# Fitting an antibody to a glutaredoxin-domain protein

Our target was a glutaredoxin domain-containing protein from Frigidibacter, or possibly one domain of it.

Target sequence: MSHNHIELFTTPTCPDCVILKRWLEAQGLVYIERDLRNPGIAEEARRRTGLRIAPITIIDGKALWGPAADQIARLRPLIGVAHAD

Starting antibody Fv: VH: EVQLQESGPSLVKPSQTLSLTCSVTGDSITDAVWSWIRKFPGNKLEYMGYIFVDGNTYYHPSLKSRISITRDTSKNQYYLQLNSVTTEDTATYYCARNGSNYWGQGTSVTVSS VL: DIVLTQSPATLSVTPGDSVSLSCRASQSVGTSLHWYQQKSHESPRLLIKYASTRASGIPSRFSGSGSGTDFTLSINSVETEDFGMYFCQQDKSDVRTFGGGTKLEIK

In silico complex, binder last:
């Protein structure tokens, strides 16, 4: 069981979201997917982060946004720290 | 470990601008949401506003005309500016990372002639 | 603004008693309701997030329950270090608000 508390805010047709989900699953990481097409979920994401555009990753109180490649680069050291636990 | 510390004046005269600094160590301020909260005499707490991960801000509607929250990512600091203060702004001011146990110790500010 | 009404305003108890503190929201906040403790001369301390999840390092004697408009913080077997102020806080709306607090004091 992963001890990273990962939430991934996505839309169904988001190519970067597919890349991120594939990468997280390849790392063996568990995440909770949140669908931004739901107005309640989109408003929650905005309230929590100020962000509106998928993909948005929340991990250990940090919010990552932008293209999947940029988010993956940011995730690698965070996963390494949590995994070293 | 993440640590926050408020700094600024303890006494401000009415009609002046209150300026506070929150210094953050142990975490980058660009990947979380940071807030200013104040506690009035009588133990009432108020969220004044917060700065989002992308640098956009939200301000309590009652303060919107006179509050500014900004950050300097190179110094890992964020700031509160409250214009045109009155004695009703006398409070203890806290900086905090939203939704966490990371709070500053608080700084007491008195607005008085 | 979403108004949070806490009751009672003051709760006088003996260490070892079990207590419940109430927070009622003026409109539904779902589970976006959090509990803080504040002792004299200290900053607020997050106890419970999202109605029922204990924050890291919080003793198991603290628990939270509820959703929508009615929320409860329970302290099983109050200890002397638990006396102080307790606040609920909602972030369902952009105007994040705190309740007026409950003072937990020694009888």
């Amino acid at each position: 069981m992963s001890h990273n508390h990962i939430e991934l805010f996505t839309t169904p047709t988001c190519p970067d979201c597919v890349i991120l989900k594939r990468w997280l699953e390849a790392q063996g990481l568990v995440y909770i997917e949140r669908d931004l097409r739901n107005p309640g979920i989109a408003e929650e994401a905005r309230r929590r982060t100020g962000l509106r555009i998928a993909p948005i990753t929340i991990i250990d109180g940090k919010a990552l946004w932008g293209p999947a490649a940029d988010q993956i680069a940011r995730l690698r050291p965070l996963i390494g720290v949590a995994h070293a636990d | 470990e993440v640590q926050l510390q408020e700094s600024g004046p303890s006494l401000v005269k009415p009609s002046q601008t209150l300026s506070l600094t929150c210094s953050v160590t142990g975490d980058s301020i660009t990947d979380a949401v940071w807030s200013w909260i104040r506690k009035f005499p009588g133990n009432k707490l108020e969220y004044m506003g917060y700065i989002f991960v992308d640098g956009n801000t939200y301000y309590h509607p009652s303060l919107k005309s006179r509050i500014s929250i900004t950050r300097d990512t190179s110094k890992n600091q964020y700031y509160l500016q409250l214009n045109s203060v009155t004695t009703e702004d006398t409070a203890t001011y806290y900086c905090a990372r939203n939704g966490s146990n990371y709070w500053g110790q608080g700084t007491s500010v008195t607005v008085s002639s | 603004d979403i108004v949070l009404t806490q009751s009672p305003a003051t709760l006088s108890v003996t260490p070892g008693d079990s207590v419940s503190l109430s927070c009622r929201a003026s409109q539904s906040v779902g589970t976006s309701l959090h509990w803080y403790q504040q002792k004299s001369h200290e900053s607020p301390r997050l106890l419970i997030k999202y109605a029922s999840t204990r924050a890291s390092g919080i003793p198991s004697r603290f628990s939270g329950s509820g959703s929508g408009t009615d929320f409860t913080l329970s302290i099983n077997s109050v200890e002397t270090e638990d006396f102080g102020m307790y606040f609920c806080q909602q972030d369902k709306s952009d105007v994040r608000t705190f309740g007026g607090g409950t003072k937990l004091e020694i009888k």

The site ran from the target's helical R46, R47, R48 and T49 into a loop at G50 and L51. It also included D60 through W65, with K62 on a strand, and helical R74, making it rich in positive charge.

Antibody residues are marked heavy or light and numbered sequentially along each chain; unmarked residues are the target's. Every structure and effect on binding here was computed rather than measured. Each round began from the incumbent, the best design so far.

## Round 1: heavy F52→H / heavy V53→F / light D94→Q

Heavy F52 rested against T49 and G50, heavy V53 touched L51 and hydrogen-bonded to T49 through their backbones, and light D94 formed a salt bridge with R46. The variant ranked far lower. It had no reliable pose, so crowding by the new phenylalanine or loss of the acid were only possible explanations.

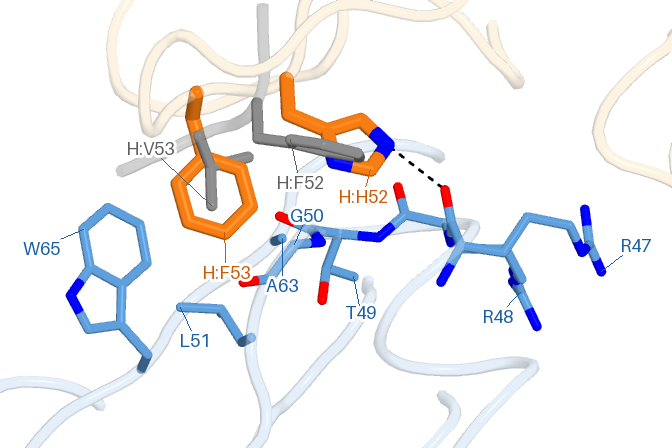
Heavy F52→H / heavy V53→F near target T49, G50 and L51, with old side chains gray, new ones orange and target residues blue. These views use one predicted model apiece and draw its polar contacts as dashes; only those that persist from model to model count as bonds in the text.

## Round 2: heavy D31→M / light Y50→D

Heavy D31 paired with the charges of K62 and R74, while light Y50 grazed R48. This design was inferior by the score. Methionine kept a backbone bond to A63 and lay against K62 and L64, but that probably failed to repay the lost salt bridges. Light D50 made no lasting contact.

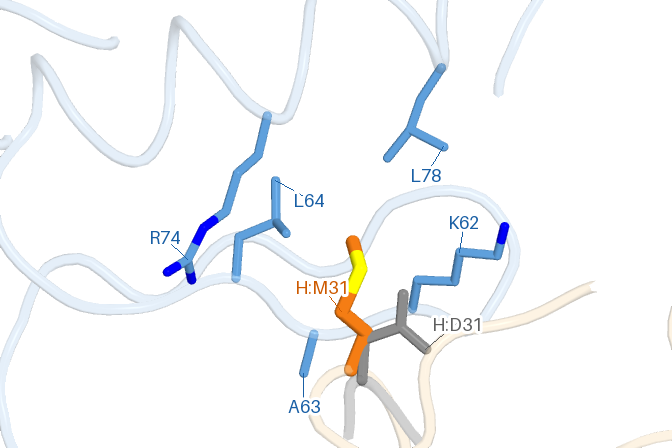
Heavy D31→M beside target K62, L64 and R74.

## Round 3: heavy D31→E / heavy V53→P / light K92→Y

All three original residues made backbone hydrogen bonds: heavy D31 to A63, heavy V53 to T49, and light K92 to R47. By the model, the variant was much less likely to bind. Its placement was uncertain, though proline, rigid and lacking an amide hydrogen, may have disturbed the pairing with T49.

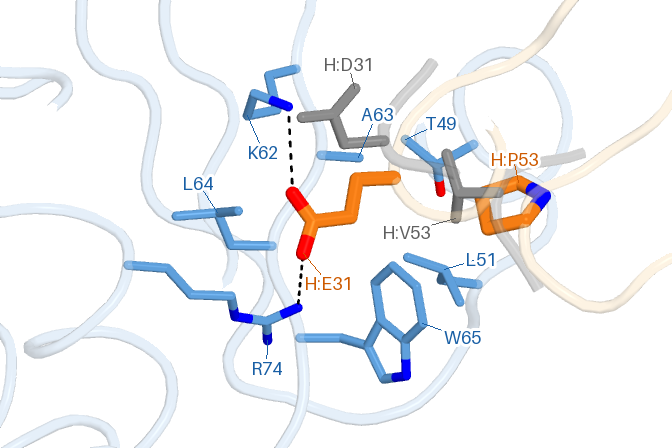
Heavy D31→E / heavy V53→P with target T49, A63 and R74.

## Round 4: heavy Y50→W / light D94→E / light R96→Y

Heavy Y50 had no stable contact, light D94 paired with R46, and light R96 hydrogen-bonded to the R47 backbone. These substitutions were predicted to be very damaging. No dependable pose emerged to explain why.

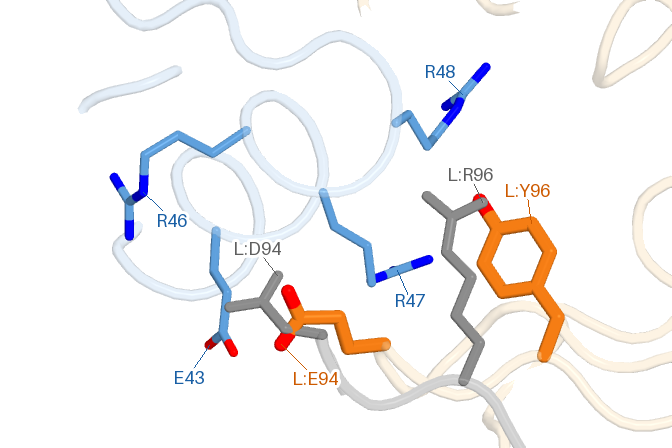
Light D94→E / light R96→Y near target E43, R46 and R47.

## Round 5: heavy D31→N / light R96→E

Here heavy D31, partner to K62 and R74, was neutralized, and light R96, bonded to R47, had its charge reversed. The pair ranked far below the incumbent. Losing those polar interactions was a plausible cause, but the complex could not be modelled confidently.

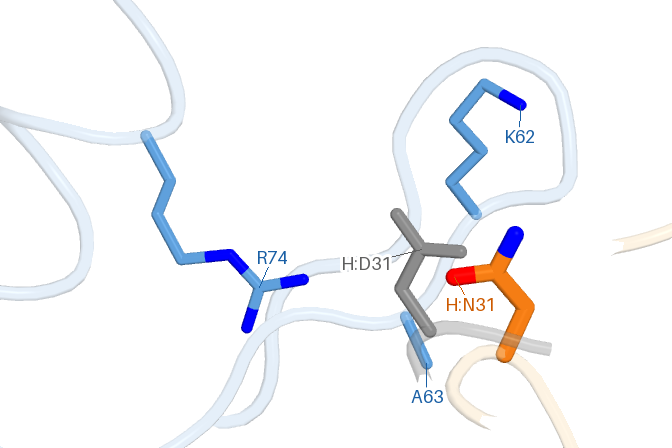
Heavy D31→N with target K62, A63 and R74.

## Round 6: heavy F52→M / light D94→R

Heavy F52 covered T49 and G50, and light D94 offered R46 an opposite charge. The result was less likely to bind, by the model. Methionine spread along R47 through G50, but light R94 found no partner. Elsewhere, heavy D54 settled against G50 and light Y50 against R48, while heavy V33 left T49. The added packing apparently did not offset the losses, including the salt bridge.

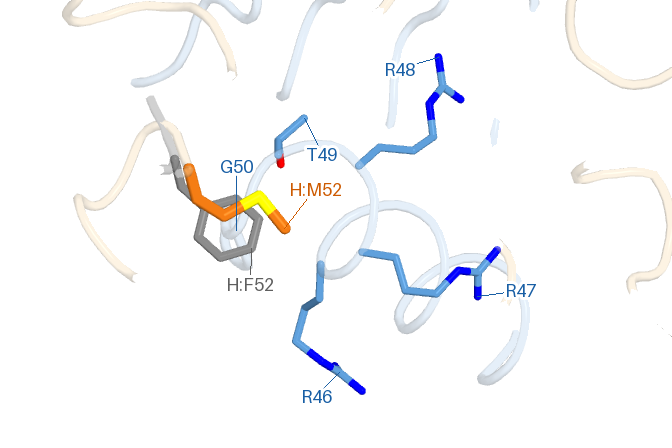
Heavy F52→M alongside target R46 through G50.

## Round 7: heavy D31→E / heavy D54→N / light Y50→K

Heavy D31 bridged K62 and R74, whereas heavy D54 only brushed G50 and W65, as light Y50 did R48. This combination ranked higher and became the incumbent.

Heavy E31 gave up K62, kept the R74 salt bridge and A63 backbone bond, and leaned on L64 and R74. Heavy N54 hydrogen-bonded to the G50 backbone and touched L51, and heavy V53 gained packing against T49. Light K50 had no persistent contact. Glutamate's longer reach and asparagine's hydrogen-donating amide may both have helped, although neither was tested alone.

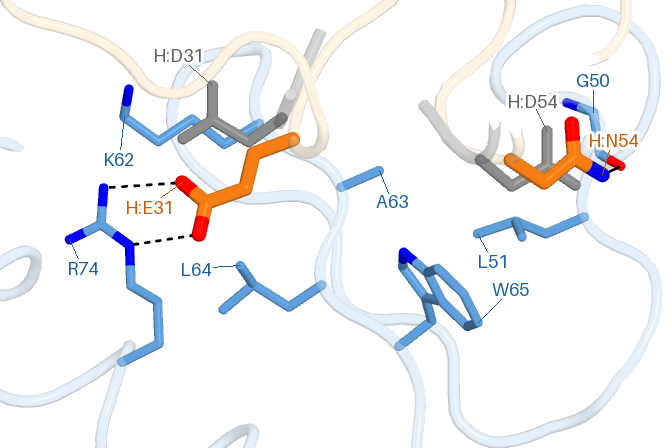
Heavy D31→E / heavy D54→N with target G50, L51, L64 and R74.

## Round 8: heavy D27→E / heavy F52→I / light S93→L

Heavy D27 paired with K62, heavy F52 lay over T49 and G50, and light S93 skimmed R47. By the score, the variant was inferior.

The pose shifted: heavy E27 lost K62, heavy I52 packed only against G50, and light L93 grazed R46. Heavy N98 and light D91 gained interactions with R47, and light S32 with E43, but heavy E31 lost R74 and heavy N54 its G50 bond. That seemed a poor trade.

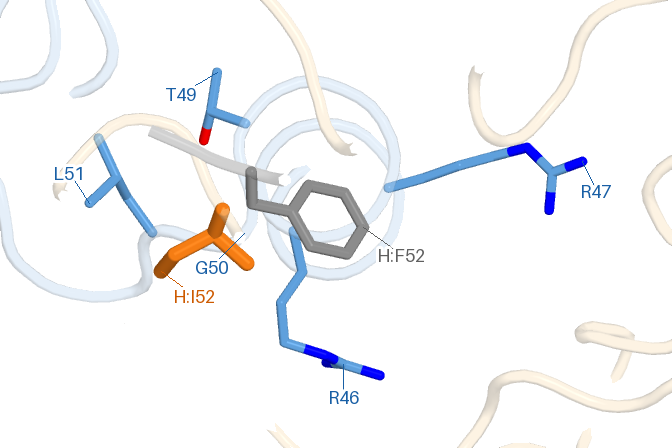
Heavy F52→I near target T49 and G50.

## Round 9: heavy N54→P / light D91→H / light K92→Y

Heavy N54 engaged G50 and L51, light D91 brushed R47, and light K92 bonded to R47 through its backbone. The design ranked much lower. No trustworthy pose was found, though proline could not have supplied asparagine's hydrogen bond.

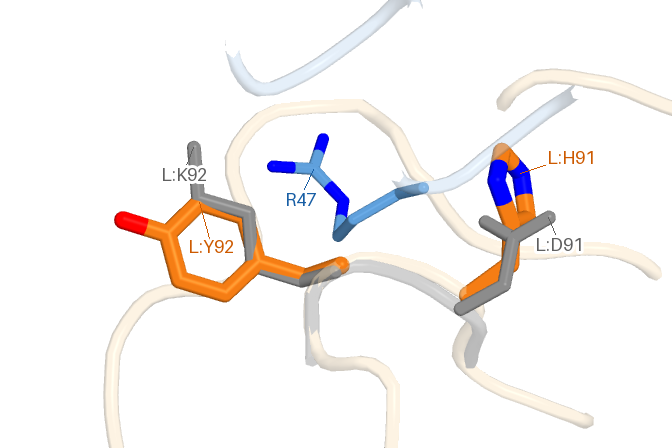
Light D91→H / light K92→Y near target R47, overlaid on the incumbent's pose.

## Round 10: heavy V33→I / light K50→R / light K92→P

Heavy V33 sat against T49, light K50 lacked a steady partner, and light K92 held R47. Together, the substitutions were predicted to be severely damaging. Proline might have distorted the light-chain loop, but the structure was too uncertain to tell.

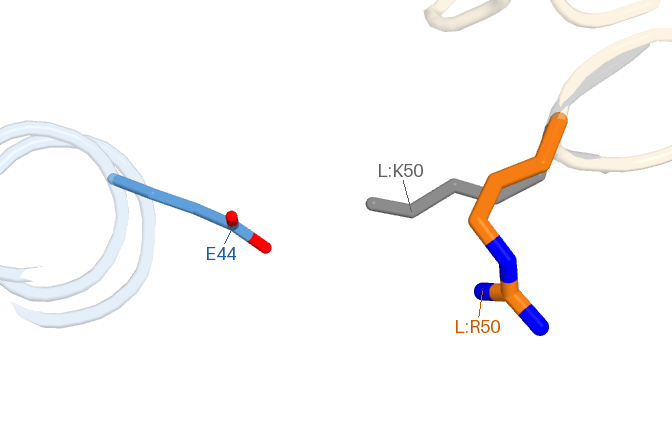
Light K50→R near target E44, overlaid on the incumbent's pose.

## Round 11: heavy E31→N / heavy V53→L / light K92→Q

Heavy E31 paired with R74, heavy V53 nestled among T49, L51 and W65, and light K92 bonded to R47. The model judged binding far less likely. Without a credible pose, the missing acid and the bulkier leucine remained only suspects.

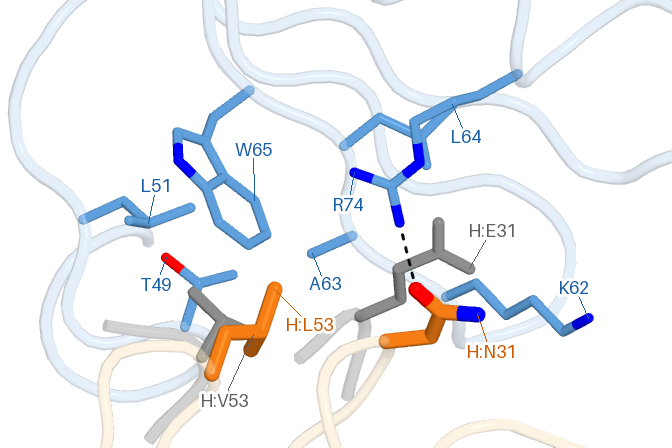
Heavy E31→N / heavy V53→L with target T49, L51, W65 and R74.

## Round 12: heavy A32→P / heavy N54→R / light S93→A

Heavy A32 and light S93 made glancing contacts with G61 and R47, respectively, while heavy N54 bonded to G50. This variant was far inferior by the score and could not be placed reliably. Proline may have strained its loop, or arginine may have suited this positive site poorly.

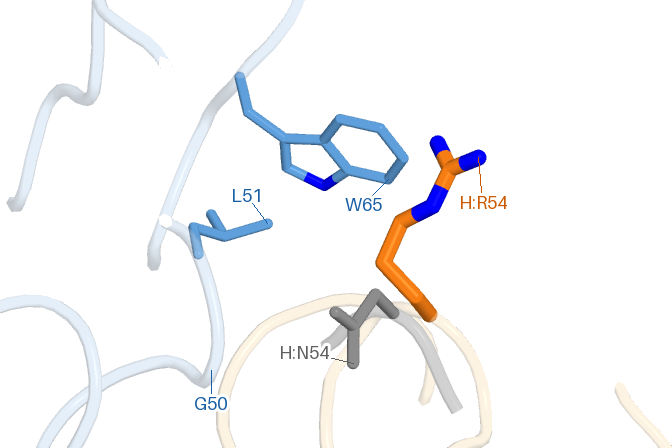
Heavy N54→R near target G50, L51 and W65, overlaid on the incumbent's pose.

## Round 13: heavy F52→W / light A55→L / light S93→Y

Heavy F52 rested on T49 and G50, light A55 had no regular contact, and light S93 grazed R47. The set was predicted to be advantageous, and all three were carried forward.

Tryptophan preserved the packing and added a hydrogen bond to the R47 backbone. Its ring carries an NH donor that phenylalanine lacks, a plausible source of the gain. Light L55 and light Y93 added no contacts, but their contributions could not be excluded.

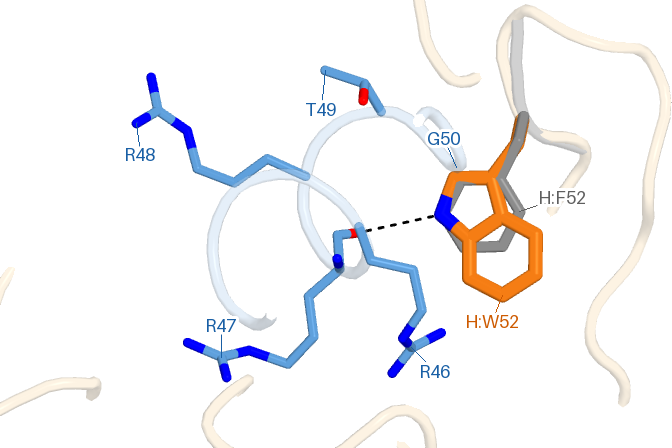
Heavy F52→W beside target R47, T49 and G50.

## Round 14: heavy D27→N / heavy N54→S / light D91→T

Heavy D27 formed the K62 salt bridge, heavy N54 bonded to G50, and the light D91 backbone bonded to R47. The variant fell far down the ranking. Its pose was unresolved; perhaps the lost charges mattered, or serine was too short to reach G50.

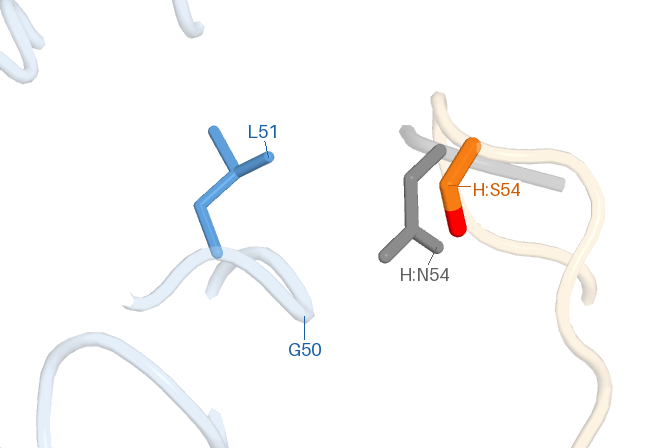
Heavy N54→S near target G50 and L51, overlaid on the incumbent's pose.

## Round 15: heavy Y102→F / light V95→L

Neither heavy Y102 nor light V95 touched the target consistently. The pair was superior by the score and was kept. The new residues made no steady contact either, so contacts did not explain the gain.

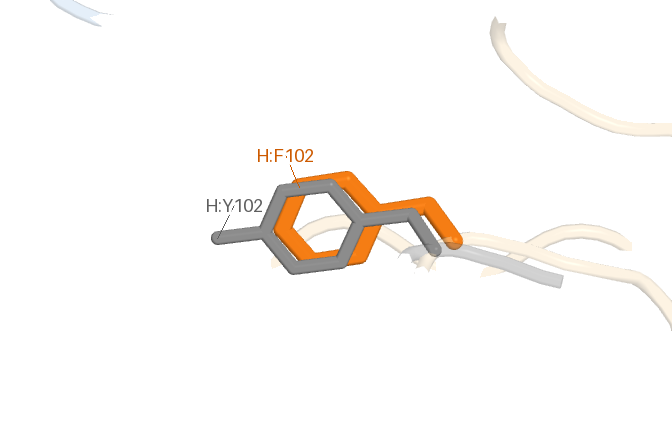
Heavy Y102→F, with no target residue close enough to draw.

## The resulting design

The best design combined the substitutions of rounds 7, 13 and 15. It ranked far above the start, with a confidently predicted interface.

Final sequences: VH: EVQLQESGPSLVKPSQTLSLTCSVTGDSITEAVWSWIRKFPGNKLEYMGYIWVNGNTYYHPSLKSRISITRDTSKNQYYLQLNSVTTEDTATYYCARNGSNFWGQGTSVTVSS VL: DIVLTQSPATLSVTPGDSVSLSCRASQSVGTSLHWYQQKSHESPRLLIKKASTRLSGIPSRFSGSGSGTDFTLSINSVETEDFGMYFCQQDKYDLRTFGGGTKLEIK

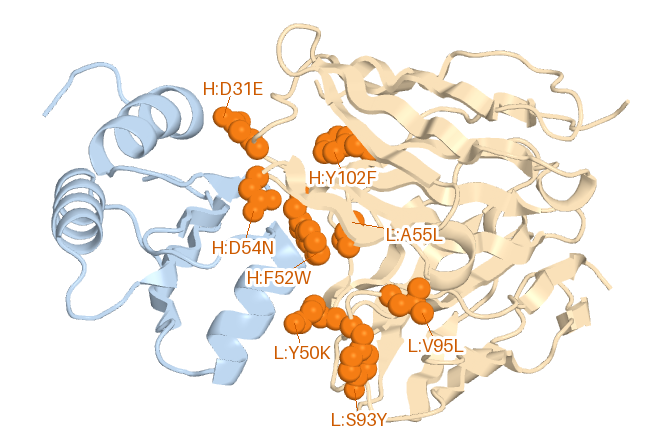
The final complex, with the target pale blue, the antibody pale orange and side chains changed from the start as orange spheres.

## What did this target want?

The predictions favored acids facing the target's positive charges: heavy D27 at K62, heavy E31 at R74, and light D94 at R46. They also favored side chains able to donate hydrogen bonds to its backbone, namely aromatic heavy W52 at R47 and the amide of heavy N54 at G50.

Compact, hydrophobic heavy V33 and heavy V53 packed around T49, with the latter also reaching L51 and W65. The backbones of heavy E31, heavy V53 and light K92 held A63, T49 and R47, respectively.

The predictions disfavored combinations that removed those acids, replaced heavy V53 or heavy N54, or put proline in the contacting loops. Because substitutions always came in groups, each single-position preference remained an inference.